Student: The target is RNA 2',3'-cyclic phosphodiesterase from Candidatus Woesearchaeota archaeon: MRLFIAIDFDELKDYFIEVQKLLPFNARLSLTKTFHLTLKFLGEVQPNDVEKIIDILKNIKLSHFTVFLDSIGIFPTENYIRVVWIGLKPEDKIVELQKQIDESLKQFFKKERDFKAHITIARVKYPEDKKSFVEQIKRIKVESKKIVVKNFRMVKSTLSIEGHVYEDLAVFNS

The starting design is a 68-residue minibinder: MNLDDLSPEDQELKEFAKDFYEIVKDENYTDEELKEELRPYMMPSGEDPEMDPDELDLAFRIVKVLKQ

Backbone model:
């Protein structure tokens, strides 16, 4: 099973769709249809390990915290464009949660490096004019919408003809 | 491998790999360590793994050529 750990942001789905409408169309865009912040990618996980991972993650204590949408960005660089994302502020509680997940699962998975809290809204290939694409992205103004983080989830990812399909396997709230 | 033979699409990856090499050129990494450093540079942590395995392998081979 291909699994990841995430915070769900679909309560702001309509707003993310409005932002997607502002994206430049002089590139091949694959718009995301569900919205999440990935805390840790687990990769291919054997079915026998799934329950062990769930049992470990149940021990993480999560206090509710508030975040706001921040700016729009590009990964990995302005010269090599693959992802358009929306950031979050403040990041400190998200980073703290991510570090707890990394530590709890260190027997199974390497820790994440250079973690950046973000919500992917589009995947990009073949921008016709990278400089123009980046300039248009930078002009998009993101409203500081509020979200209260109450839980995190273990999600199964399946690649279909229509793109990624996601299924929640577990929900974690302290 | 001959870096001059890369396709126009792969020239972007070559320039990206050169930028990465400038960051790591003074480190004494093994090949495994170098690839593990390259992976998060191409696909930041917290991103769903959309990286094409062939792109990672090609980028790593480019960096190996630059290191020589």
């Amino acid at each position: 099973m291909r699994l990841f750990i995430a915070i769900d942001f679909d309560e702001l789905k309509d707003y993310f769709i409005e932002v997607q409408k502002l994206l430049p169309f002089n590139a091949r865009l694959s718009l995301t249809k569900t919205f999440h912040l990935t805390l840790k990618f687990l990769g291919e996980v054997q079915p026998n390990d799934v329950e062990k991972i769930i049992d470990i993650l149940k021990n993480i204590k999560l206090s509710h915290f508030t975040v706001f949408l921040d700016s729009i960005g590009i990964f990995p660089t302005e010269n090599y464009i693959r992802v358009v994302w929306i950031g979050l502020k403040p990041e400190d509680k998200i980073v703290e949660l991510q570090k707890q997940i990394d530590e709890s699962l260190k027997q199974f998975f390497k820790k994440e490096r250079d973690f950046k809290a973000h919500i992917t809204i589009a995947r990009v290939k073949y921008p016709e004019d990278k400089k123009s694409f980046v300039e248009q992205i930078k002009r998009i103004k993101v409203e500081s919408k509020k979200i209260v983080v109450k839980n995190f989830r273990m999600v199964k990812s399946t690649l279909s003809i229509e793109g990624h399909v996601y299924e929640d396997l577990a929900v974690f709230n302290s | 491998m001959n870096l001059d033979d890369l396709s126009p699409e792969d020239q972007e990856l070559k320039e990206f790999a050169k930028d990465f090499y400038e960051i790591v050129k003074d480190e004494n990494y093994t090949d495994e360590e170098l690839k593990e450093e390259l992976r998060p540079y191409m696909m930041p942590s917290g991103e769903d793994p959309e990286m094409d395995p062939d792109e990672l392998d090609l980028a790593f081979r480019i960096v190996k050529v630059l290191k020589q």

How does it sit on the target?

Tutor: It has no reliable placement. All structures and binding effects here are computed estimates, untested by experiment.

Student: What about mutating the binder with E to D at position 36, D to R at 48 and P to R at 49?

Tutor: The predicted effect is negative. This candidate also lacks a dependable pose, so contacts cannot explain why. The start remains our baseline, the best design so far.

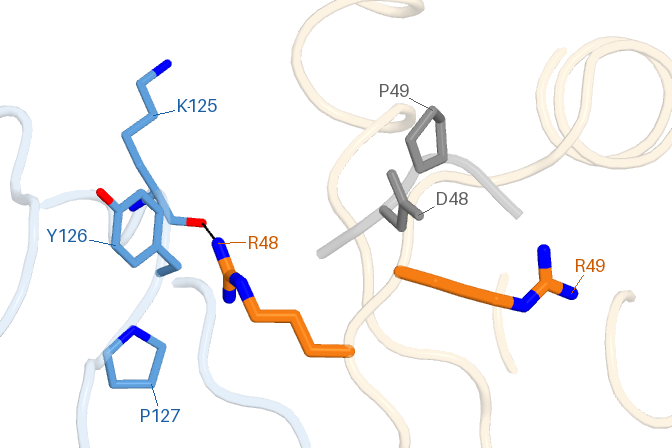
D to R at position 48 and P to R at 49 (old side chains gray, new orange), with target K125, Y126 and P127 (blue). In every panel, a dashed line is a polar contact in that particular model; the text counts only contacts that most of the models share.

Student: M to Y at position 42, with G to N at 46?

Tutor: The pair is predicted to stabilize the complex and becomes the baseline. A pose emerges: the binder's loop residue N46 hydrogen-bonds to the target backbone at T38 and K116 and rests against T38 and F115. Binder Y42 only grazes target P76 and Y80. The amide looks useful, though neither mutation is isolated.

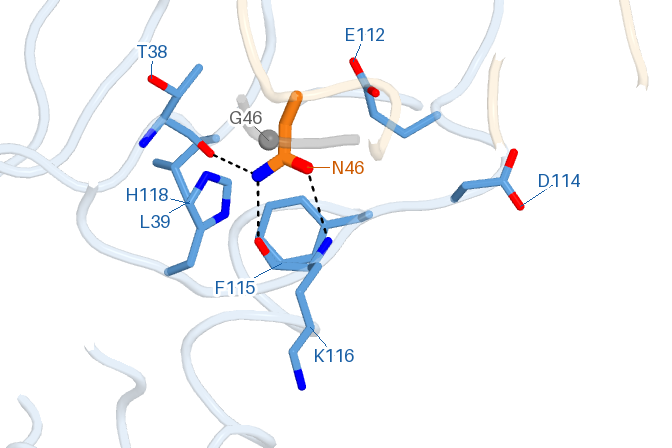
G to N at position 46, with target T38, F115 and K116.

Student: N back to G at position 46, with D to E at 48?

Tutor: The predicted effect is negative. Binder E48 leans more on target F41, but glycine gives up the amide's hydrogen bonds, and binder M43 leaves target F75. Those losses may outweigh the gains.

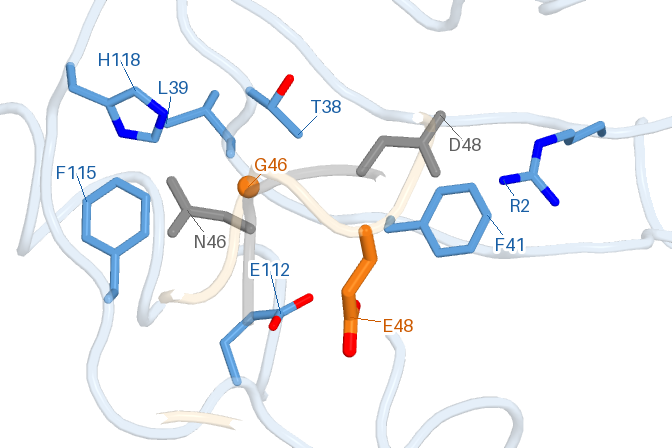
N to G at position 46 and D to E at 48, with target T38, F41 and F115.

Student: F to V at position 16?

Tutor: That is predicted to destabilize the complex. In the binder's first helix, F16 lies against target P76 and Y80. With valine the pose becomes uncertain, perhaps because it cannot reach as far.

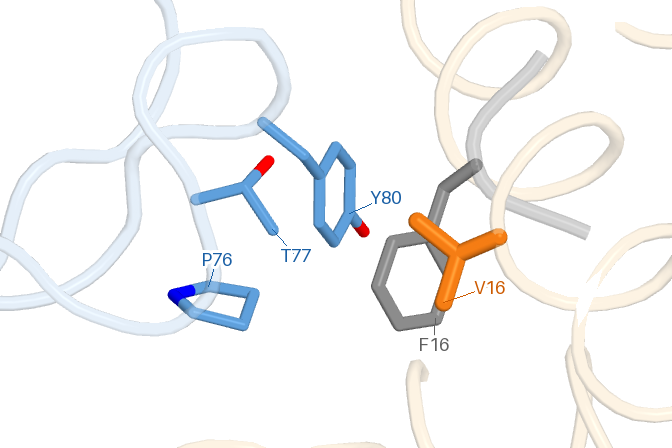
F to V at position 16, with target P76, T77 and Y80.

Student: P to V at position 40?

Tutor: The predicted effect is positive, so it joins the baseline. Proline touches target D114; valine adds target R113, and binder R39 gains a salt bridge to D114. Removing proline may let the second helix settle better.

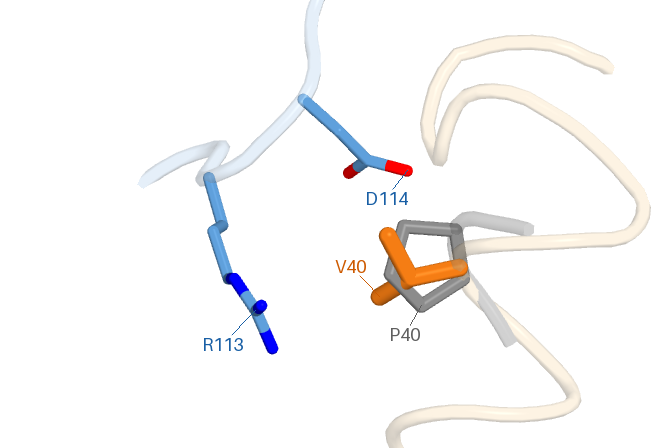
P to V at position 40, with target R113 and D114.

Student: F to I at position 16?

Tutor: This candidate is predicted to destabilize the complex greatly. Again the pose is unreliable. Both branched replacements fall short, suggesting target P76 and Y80 prefer a broad aromatic ring.

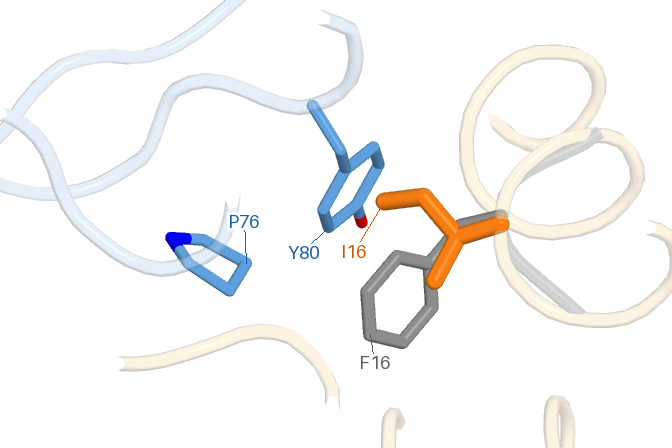
F to I at position 16, with target P76 and Y80.

Student: D to F at position 52?

Tutor: It is predicted to stabilize the complex and is kept. This third-helix aspartate has no lasting contact, whereas phenylalanine meets target R82 and K125, whose long, positively charged side chains may suit a ring.

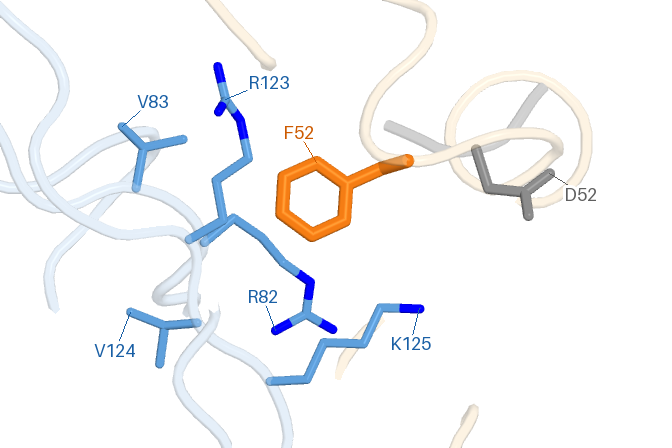
D to F at position 52, with target R82 and K125.

Student: E to Q at position 12, with Y to Q at 41?

Tutor: Together their predicted effect is negative. Binder Q12 retains target Y80 and adds Y126, position 41 stays marginal, and salt bridges appear elsewhere. The contacts leave this decline unexplained.

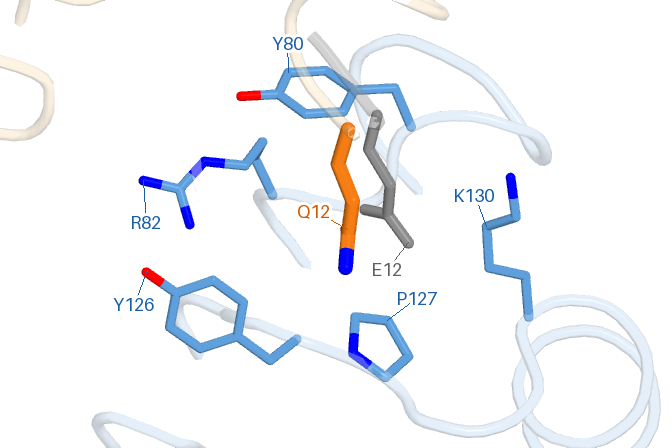
E to Q at position 12, with target Y80 and Y126.

Student: K to L at position 14, N to G at 46 and M to Y at 51?

Tutor: The predicted effect is strongly negative. Position 14 stays off the interface, and binder Y51 keeps target R123 while adding H164. Glycine again forfeits the hydrogen bonds to the target backbone, a plausible cause.

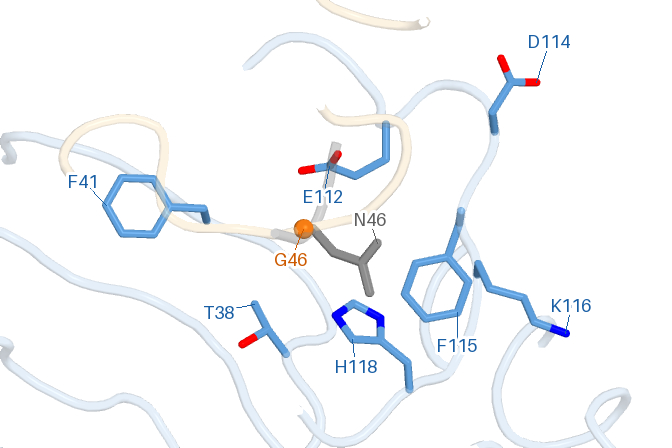
N to G at position 46, with target T38, F115 and K116.

Student: And M to Y at position 51 alone?

Tutor: Its predicted effect is roughly neutral, so the baseline stands. Both residues touch target R123, and tyrosine's extra hydrogen bond to target H164 brings no evident benefit. That points to positions 46 or 14 for the previous drop.

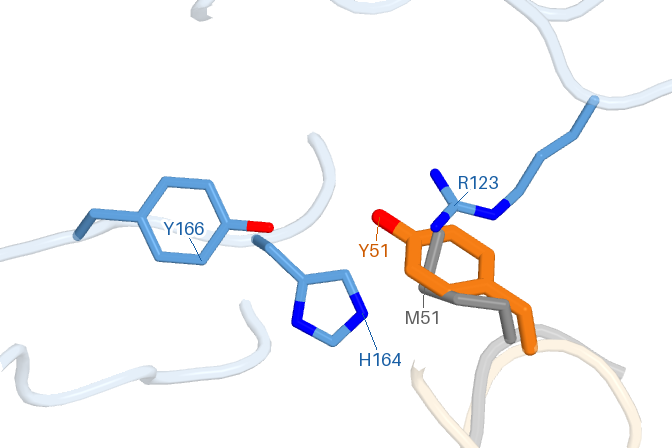
M to Y at position 51, with target R123 and H164.

Student: D to E at position 54?

Tutor: Predicted stability is essentially unchanged, and D54 stays. Neither acid holds a contact with the target.

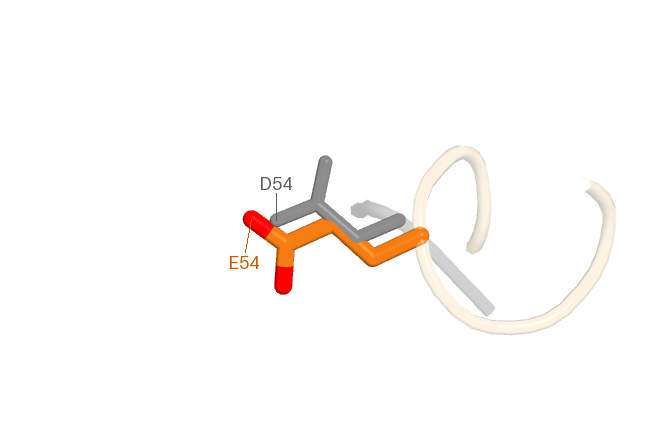
D to E at position 54, with no target residue nearby.

Student: E to D at position 12, M to L at 51 and P to K at 53?

Tutor: These are predicted to stabilize the complex, and all enter the baseline. Binder D12 keeps target Y80 and gains a salt bridge to K130. Binder L51 preserves the contact with target R123, while position 53 remains uninvolved. Elsewhere, binder E47 settles against target F75 and H118. The new charge pair may help, but the credit belongs to the set.

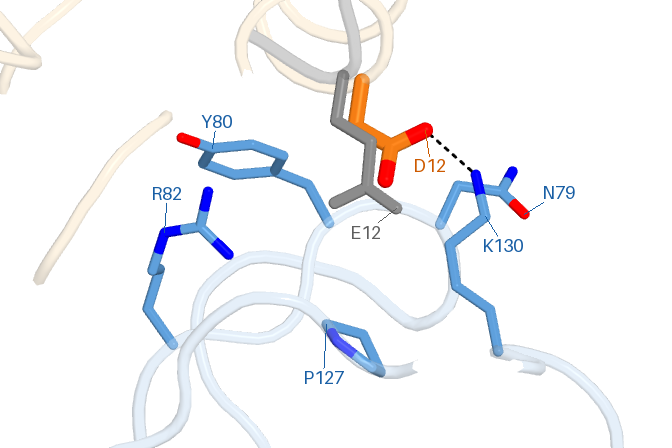
E to D at position 12, with target Y80 and K130.

Student: V to W at position 40, with N to Y at 46?

Tutor: The predicted effect is large and negative. Tryptophan trades target D114 for E112, and binder R39 loses its salt bridge. Tyrosine bonds to the target backbone at D114 instead of T38 and K116. The added bulk may distort the fit.

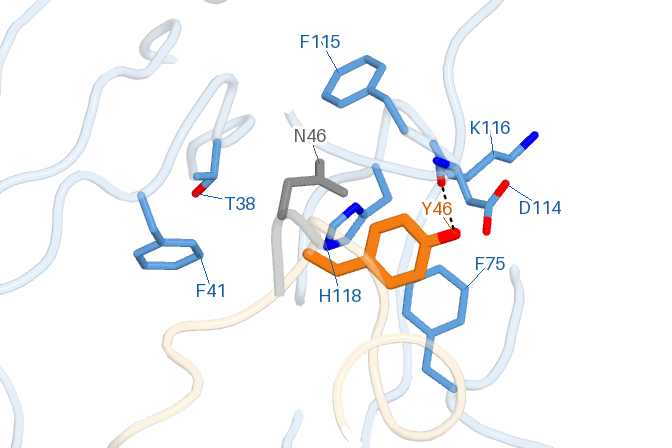
N to Y at position 46, with target F75, D114, K116 and H118.

Student: L to E at position 13?

Tutor: This mutation is predicted to destabilize the complex. Leucine rests on target Y80; glutamate adds a hydrogen bond there and a salt bridge to target R82. However, binder E55 loses those same bonds, suggesting the two acids compete.

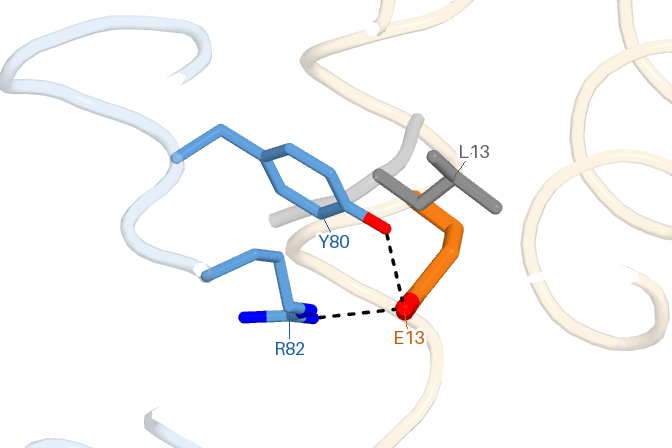
L to E at position 13, with target Y80 and R82.

Student: Y to S at position 41, with P to W at 44?

Tutor: The pair is predicted to destabilize the complex severely. Position 41 hardly touches the target either way. Tryptophan keeps proline's contact with target F75 but loses K116, and binder R39, V40 and M43 each shed an interaction. Proline may shape the loop, though its role is not isolated.

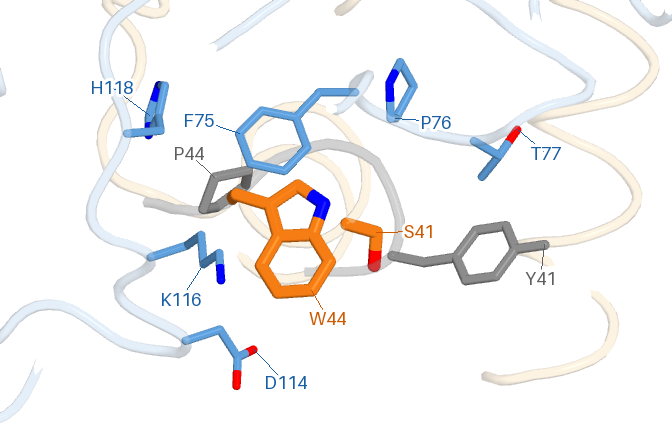
Y to S at position 41 and P to W at 44, with target F75, P76 and K116.

Student: Which design is best overall?

Tutor: The baseline carrying D12, V40, Y42, N46, L51, F52 and K53. It has a confidently modeled interface and is predicted to bind far better than the start: MNLDDLSPEDQDLKEFAKDFYEIVKDENYTDEELKEELRVYYMPSNEDPELFKDELDLAFRIVKVLKQ

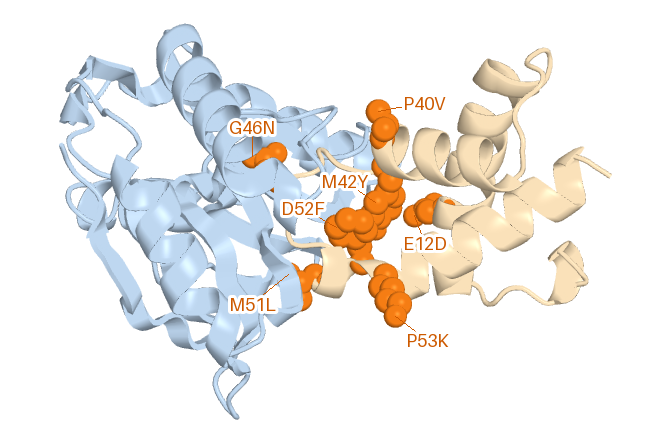
The final complex, target pale blue and binder pale orange, with mutated side chains as orange spheres.

Student: What does this target want from a binder?

Tutor: The predictions favor aromatic F16 and nonpolar L13 against target Y80, and modestly sized V40 beside target R113 and D114. In the binder's loop, they favor M43 and P44 against target F75, with N46's compact amide bonding to the target backbone. F52 helps when introduced, although its contacts do not persist in the final model.

Complementary charges complete the interface: binder D12 pairs with target K130, E36 and E37 with target R113, R39 with target D114, E47 with target R123, D48 with target R2, and E55 with target R82.

The predictions argue against branched aliphatic residues at binder position 16 and a competing acid at 13. Glycine at 46 and bulky rings at 40, 44 or 46 also look unfavorable, though that evidence comes only from combined mutations.